Side-chain swaps in a minibinder for a RusA family endonuclease

The starting design was a 63-residue minibinder that sat edge to edge with a β-sheet of its target, a RusA family crossover junction endodeoxyribonuclease from Megasphaera. All structures and outcomes here were computed rather than measured, so every effect on binding is a prediction.

Target sequence: MDKYNHEHYSDPTPRGALGKVMKDQAELEAIGNVVQVIVDGEPVAQGRPRFARRGAFVSVRDPEKSKAYKQLIYTKVLGLLTSGKAKQFPKGHPLFAHIISYRHIPKDLKKKDREAAESERLLPVTKPDTDNYIKIALDALNKLLFRDDSAVTTVFAEKRYSRTPRMEITVCSRYNGDCIKDLLSEAVEER

Starting binder sequence: MTKRIYRYRGEKAEVEELGDLKFVTVPSKNLTRFIILSPNAKPTVRKEDGRVVVEITTEDDEQ

Predicted structure:
Amino acid sequence: MDKYNHEHYSDPTPRGALGKVMKDQAELEAIGNVVQVIVDGEPVAQGRPRFARRGAFVSVRDPEKSKAYKQLIYTKVLGLLTSGKAKQFPKGHPLFAHIISYRHIPKDLKKKDREAAESERLLPVTKPDTDNYIKIALDALNKLLFRDDSAVTTVFAEKRYSRTPRMEITVCSRYNGDCIKDLLSEAVEER
Amino acid sequence: MTKRIYRYRGEKAEVEELGDLKFVTVPSKNLTRFIILSPNAKPTVRKEDGRVVVEITTEDDEQ
């Protein structure tokens, strides 16, 4: 009977993604838990250590900037969790992450292009790459807002320009369809 | 000098400091919003019709 129980694999959805786990208060609360972290200032993407030697000098780039950005997020989110203002997602709960990196608008754009950037009709097609923004955002929250970033099953990420540079990271349950629909609708319909 | 402004709305707002860093928590019904402020950003909290609006203002050093 147990080996052939197709109901366990074929129909968890009508009672929620985990069936009996929907009765657990913590899992029910996780479905409605939405956390958004906004980091004011130019978004930082994950970099790799670079070492350059000129005689006796060694220079280090990007790892310190990436490290500082993650430590900033870590420290502030830890305070949120410790004070009870946000809740950590439970172990093994599937998660959706929405990450928007708003980059500063280059100073040397002509008026027409600057206006297009401000209205999000002109998008950044230069480094840093979107996957490195995803990586720094998830690394900063790993073992913090969620226990393991392997639980993040779905990511939607964007690079944009803005007069107000910032990174917006939204994490919710993969089963929070209303939240996901709202986030994805704003990305498509705001054009 | 140019001021740049963005806004978030919620049900309450708390401004806190940790060392020299500031942050704002702006919860709403289904969303906990947490804003980590850069050193030159100033939060202003005001009420509109029983809701809270947090306005983040930064001054740009650009010419």

The binder's third strand paired through backbone hydrogen bonds with the target strand running from Val34 to Asp40. On one face of this shared sheet, binder Leu21, Phe23, Phe34 and Ile36 lay against a target helix carrying Leu72, Lys76 and Leu80, while binder Glu14 and Glu16 formed salt bridges with Lys85 in a target loop. On the other face, binder Tyr8, Arg33 and Ile35 covered target Ile38, and binder Tyr6 hydrogen-bonded to target Asp40. Each design below carried swaps in the binder and was compared with the parent, meaning the best design up to that point.

Glu14Arg + Leu18Met left predicted binding essentially unchanged, and the starting design remained the parent. On the binder's first strand, arginine replaced a salt bridge to target Lys85 with a like charge, while position 18 stayed at the fringe of the helix. Binder Thr32 gained a hydrogen bond to that lysine's backbone, which may have offset the loss.

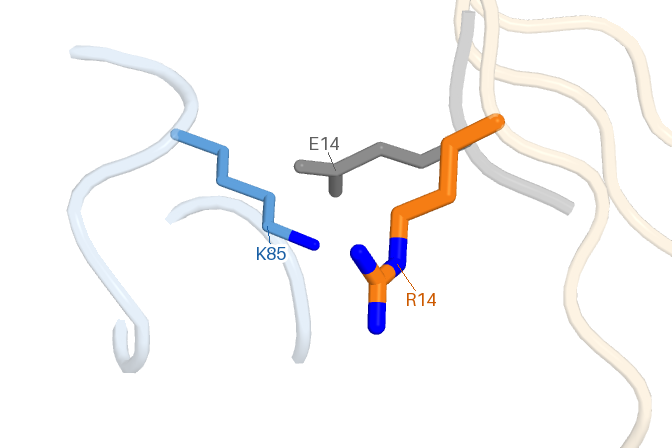
Glu14Arg is shown near target Lys85, with the old side chain gray, the new one orange and target residues blue. Each close-up shows one of several predicted models, with close polar atoms joined by dashes; the text counts only contacts that most of the models share.

Glu16Lys + Ala41Asp was strongly disfavored by the calculation, which found no reliable bound arrangement. Glu16 had paired with target Lys85, and Ala41, in a binder loop, had grazed target Asp40. Each swap would put a charge near another of the same sign, so repulsion at either site is a plausible cause.

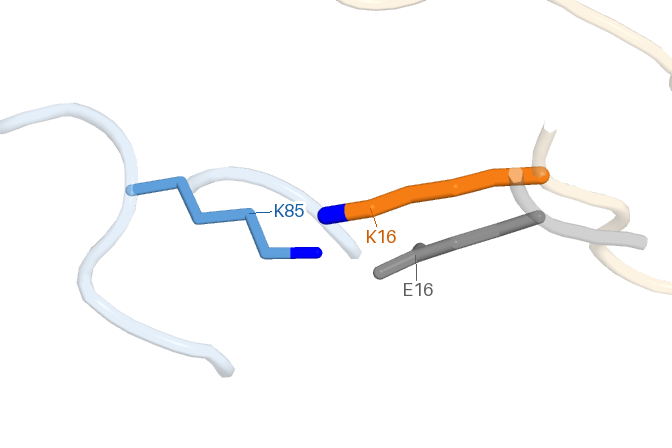
Glu16Lys is shown with target Lys85, the variant overlaid on the parent's pose.

Asn30Gln + Arg33Thr scored below the parent. Gln30, in the loop before the pairing strand, rested on target Gly32. Arg33 had hydrogen-bonded to target Gln36 and covered Ile38, whereas threonine bonded to the backbones of target Val34 and Lys85, suggesting that the strand had slipped. As the binder shifted, its Tyr6 lost hold of target Asp40, Thr164 and Arg166.

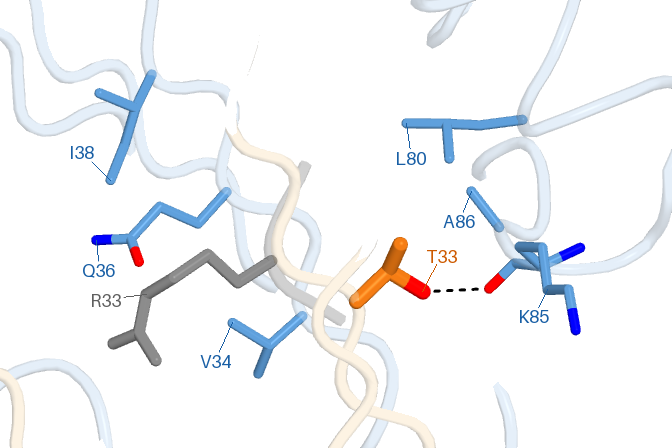
Arg33Thr is shown with target Val34, Gln36, Ile38 and Lys85.

With Tyr6Leu + Ile36Tyr, predicted affinity decreased sharply and the binder could not be placed with confidence. Leucine cannot make the hydrogen bond that Tyr6 had offered target Asp40. Binder Ile36 had paired with the target strand while fitting against target Val39, Leu72 and Lys76, a space that may be too tight for tyrosine.

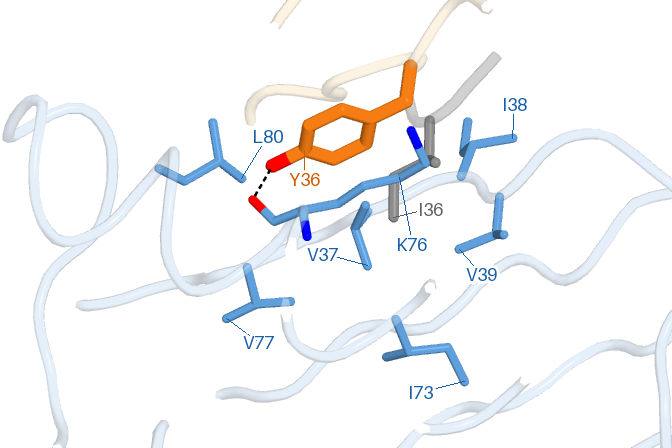
Ile36Tyr is shown among target Val39, Ile73, Lys76 and Leu80.

Glu14His + Glu16Leu was computed to be highly unfavorable, and no dependable pose emerged. Both glutamates had formed salt bridges with target Lys85. Since an earlier design had tolerated losing Glu14, the likelier explanation is the loss of Glu16, or of both negative charges at once.

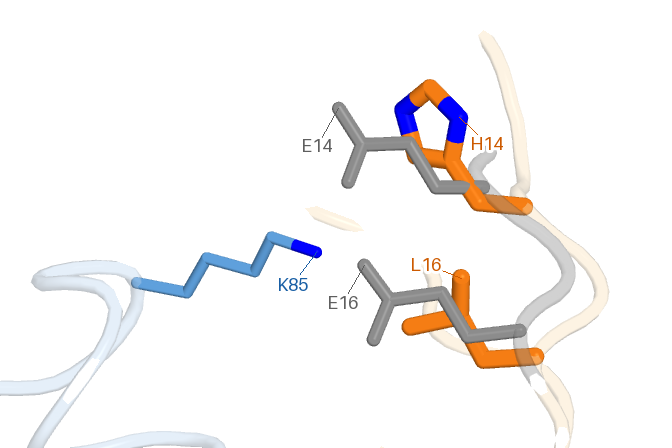
Glu14His and Glu16Leu are shown with target Lys85, the variant overlaid on the parent's pose.

Tyr6Arg + Phe34Leu was favored by the calculation and became the parent. Arg6 turned the hydrogen bond with target Asp40 into a salt bridge, despite lying near the positive target Arg166. Leu34 kept the strand pairing and touched target Lys76 as well as Leu80, so a flexible aliphatic side chain may suit this helix face. The binder shifted, its Thr32 bonding to the backbone of target Lys85 and its Tyr8 giving up hydrogen bonds to target Arg166 and Glu168. Neither swap was tested alone, so the gain belongs to the pair.

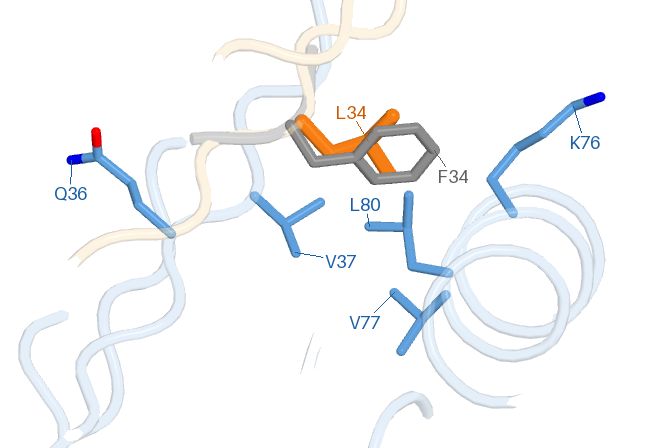
Phe34Leu is shown with target Lys76, Val77 and Leu80.

Ile5Leu + Leu37Ile scored far below the new parent. Ile5, on the binder's first strand, had only brushed target Arg191, and leucine there made no lasting contact. Position 37, just past the pairing strand, skimmed target Asp40 both before and after. These contacts do not explain so large a drop.

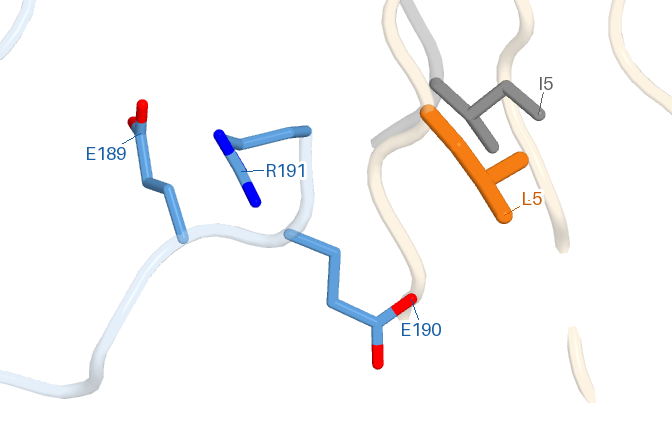
Ile5Leu is shown near target Glu189, Glu190 and Arg191.

For Arg9Met + Phe23Arg, predicted binding was greatly reduced, with no convincing placement of the binder. Arg9 had made no consistent target contact, but Phe23, on the binder's second strand, had lain against target Leu72 and Lys76. Arginine would replace that nonpolar surface with a positive charge beside a lysine, making it the more likely cause.

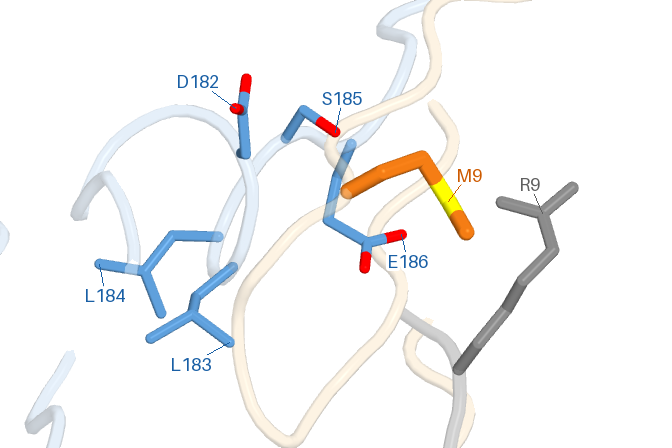
Arg9Met is shown near target Asp182 to Glu186, the variant overlaid on the parent's pose.

Predicted affinity increased with Pro27Glu + Thr58Gln, and this design became the parent. Pro27, on the second strand, had no stable target contact, whereas glutamate lay against target Lys85, where a negative charge should be welcome, although no salt bridge appeared. Gln58, on the fifth strand, only grazed target Asp40 and Thr164. Binder Thr32 settled onto target Leu80 and Lys85, while binder Thr25 left that leucine and Glu16 lost its bridge to that lysine. The contributions of the two swaps cannot be separated.

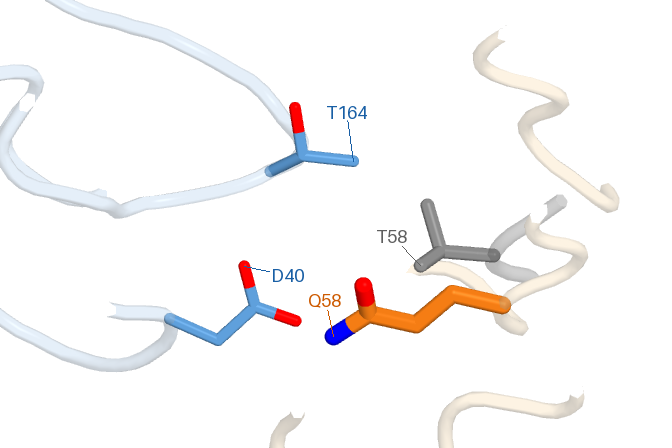
Thr58Gln is shown with target Asp40 and Thr164.

Glu11Thr + Arg33Leu was disfavored relative to this parent. Position 11 had no lasting target contact with either side chain. Leu33 still covered target Ile38 and leaned on Gln36, but it could not hydrogen-bond to that glutamine, and the binder shifted. Nonpolar contact alone may be a poor substitute for arginine here.

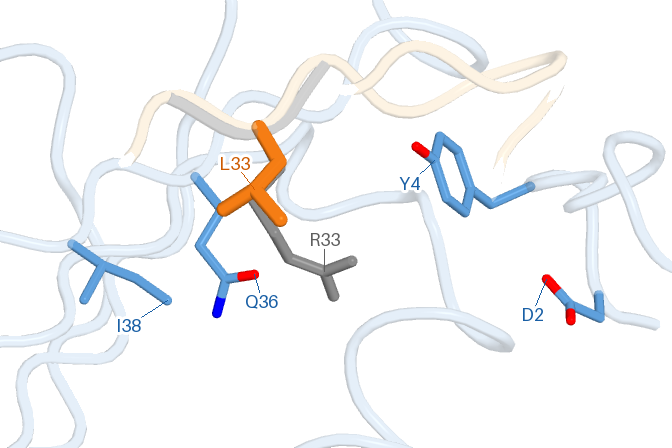
Arg33Leu is shown with target Gln36 and Ile38.

Arg6Leu + Ile36Tyr scored far below the parent and yielded no trustworthy pose. It removed the salt bridge to target Asp40 and again put a large ring where isoleucine had fitted against target Val39, Leu72 and Lys76. The same two residues had now been disfavored in two backgrounds, but always together, so either could be responsible.

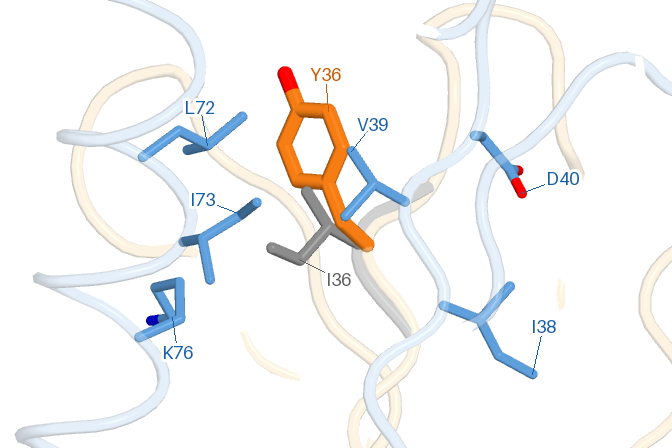
Ile36Tyr is shown with target Val39, Leu72 and Lys76, the variant overlaid on the parent's pose.

The calculation strongly disfavored Tyr8Glu + Glu27Lys. Tyr8 had covered target Ile38, and glutamate no longer made steady contact with the target. Lys27 hydrogen-bonded to the backbone of target Lys85, but binder Thr32 no longer nestled against that lysine or target Leu80. Uncovering a hydrophobic side chain and adding positive charge near a lysine could both have been costly.

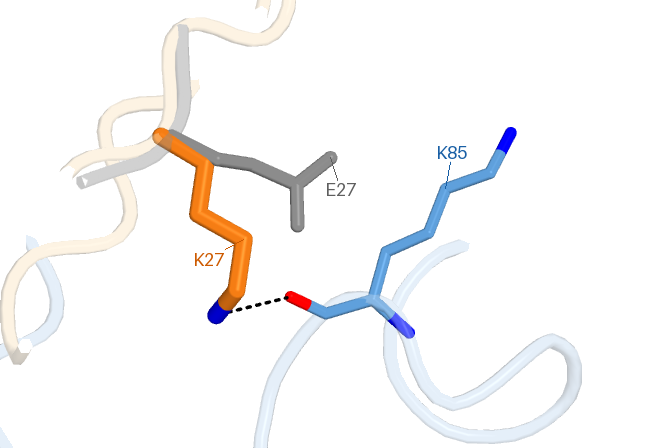
Glu27Lys is shown with target Lys85.

With Glu11Ile + Leu31Met, predicted binding was about the same, and the parent was kept. Position 11 again stayed clear of the target. Met31, at the start of the pairing strand, kept leucine's contact with target Val34 and extended to Gln36, but the extra reach brought no evident benefit.

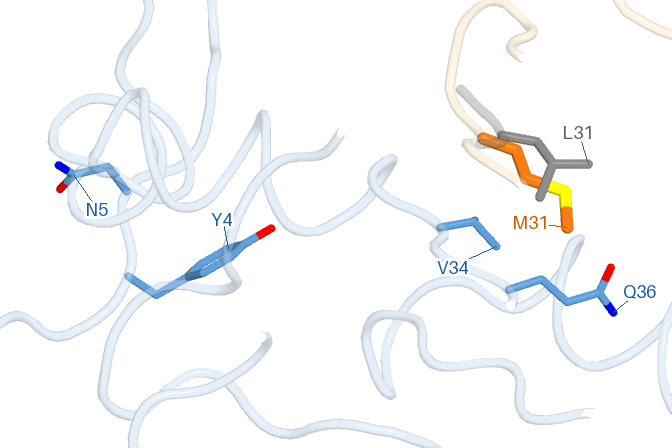
Leu31Met is shown with target Val34 and Gln36.

Arg4Leu + Arg33Lys was computed to be unfavorable. Arg4, on the first strand, had lain along target Arg163 and Thr164 despite the like charge, and leucine lost both contacts. Lys33 preserved the hydrogen bond to target Gln36 and the contact with Ile38, while binder Ser38 let go of target Asp40. The loss may therefore lie at that end of the interface, though lysine could also be an imperfect stand-in for arginine.

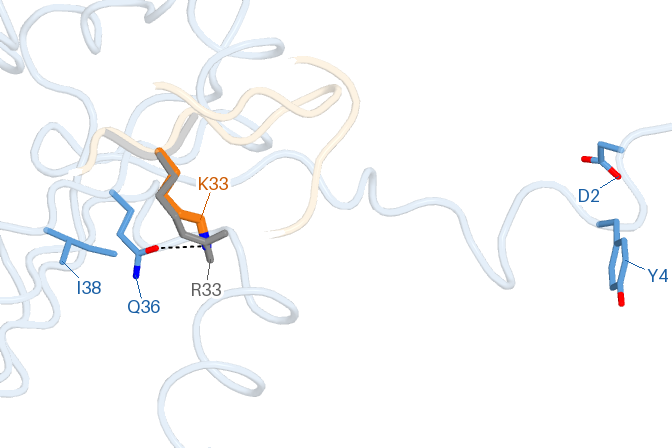
Arg33Lys is shown with target Gln36 and Ile38.

Leu31Met + Arg33Tyr reduced predicted binding. Met31 stayed on target Val34, while Tyr33 rested against target Gln36 without hydrogen-bonding to it and no longer covered Ile38. Binder Thr32 also lost its snug fit against target Leu80 and Lys85. Because Met31 had been tolerated in another design, tyrosine is the more probable cause.

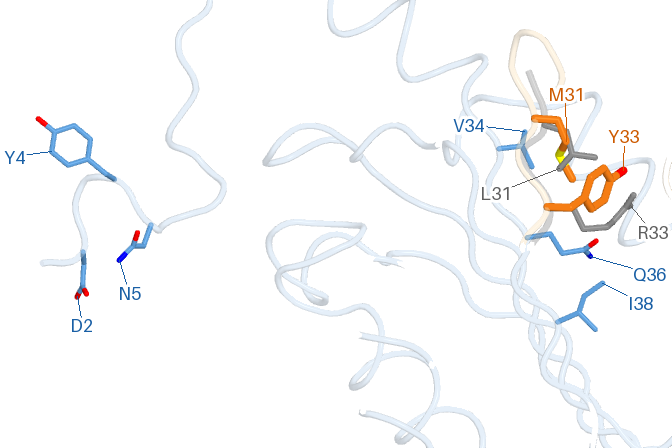
Leu31Met and Arg33Tyr are shown with target Val34, Gln36 and Ile38.

Phe23Leu + Leu31Val scored about level with the parent and did not replace it. Leu23 lay against target Lys76 as phenylalanine had, and Val31 still touched target Val34. Both positions seem to accept a smaller nonpolar side chain.

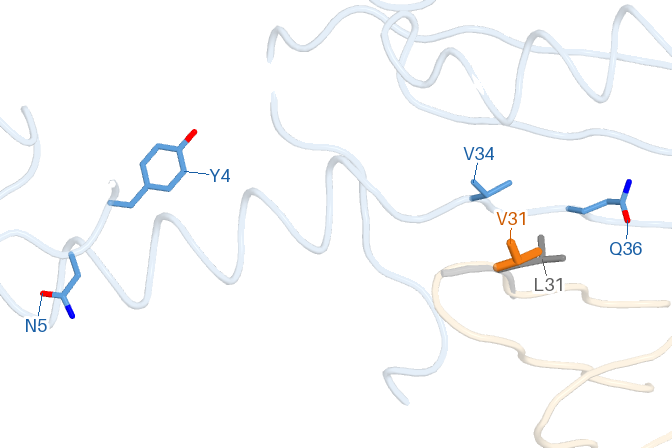
Leu31Val is shown with target Val34 and Gln36.

Thr25Ile + Lys29Tyr made no clear difference to predicted affinity, so the parent stood. On the second strand, isoleucine packed against target Leu80 and Lys85, which threonine had scarcely reached. Tyr29, in a binder loop, met target His8, and binder Glu27 gained a salt bridge to target Lys85. Added contacts thus did not guarantee a better prediction.

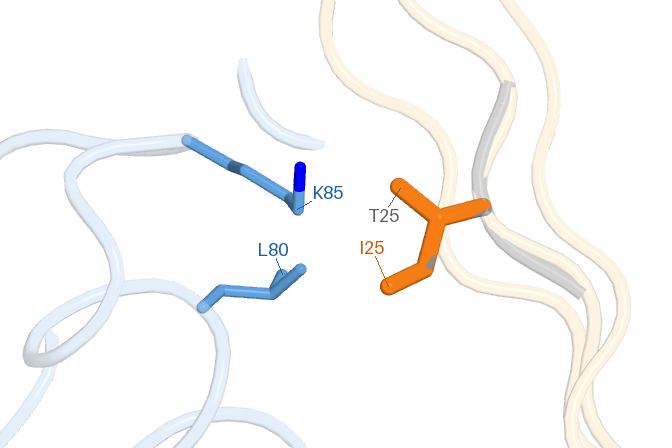
Thr25Ile is shown with target Leu80 and Lys85.

The best design overall carried Tyr6Arg + Phe34Leu + Pro27Glu + Thr58Gln. It scored far above the starting design, and its interface was modeled with confidence.

Final binder sequence: MTKRIRRYRGEKAEVEELGDLKFVTVESKNLTRLIILSPNAKPTVRKEDGRVVVEITQEDDEQ

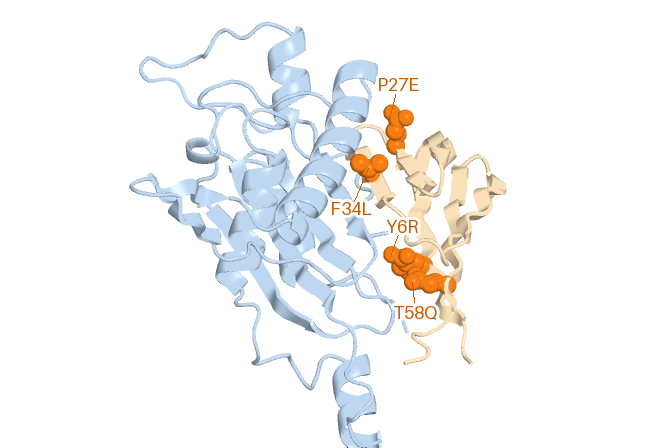
The whole final complex is shown with the target pale blue, the binder pale orange and the side chains that differ from the start as orange spheres.

The predictions favor a binder whose positions 32, 34 and 36 pair with the target's Val34 to Asp40 strand. Toward the helix bearing target Leu72, Lys76 and Leu80, they favor nonpolar side chains of moderate size: leucine at binder position 34, isoleucine at 36, and phenylalanine or leucine at 23. On the opposite face, they favor Tyr8 and Ile35 over target Ile38, with Arg33 both covering it and hydrogen-bonding to target Gln36. Every design that replaced Arg33 scored lower, though each carried a second swap. Binder position 31 accepted leucine, methionine or valine against target Val34.

Around this core, the predictions favor Arg6 opposite target Asp40, Arg4 along target Arg163 and Thr164, and acidic residues near the target's lysines. In the final model, binder Glu14 and Glu27 met target Lys85, and binder Glu16 bridged to target Lys76. They argue against positive charge at binder positions 16, 23 or 27, an acid at 8, and leucine at 6 combined with tyrosine at 36. Since all swaps came in pairs, these single-position preferences remain inferences, and even conservative changes such as those at 5 and 37 deserve checking.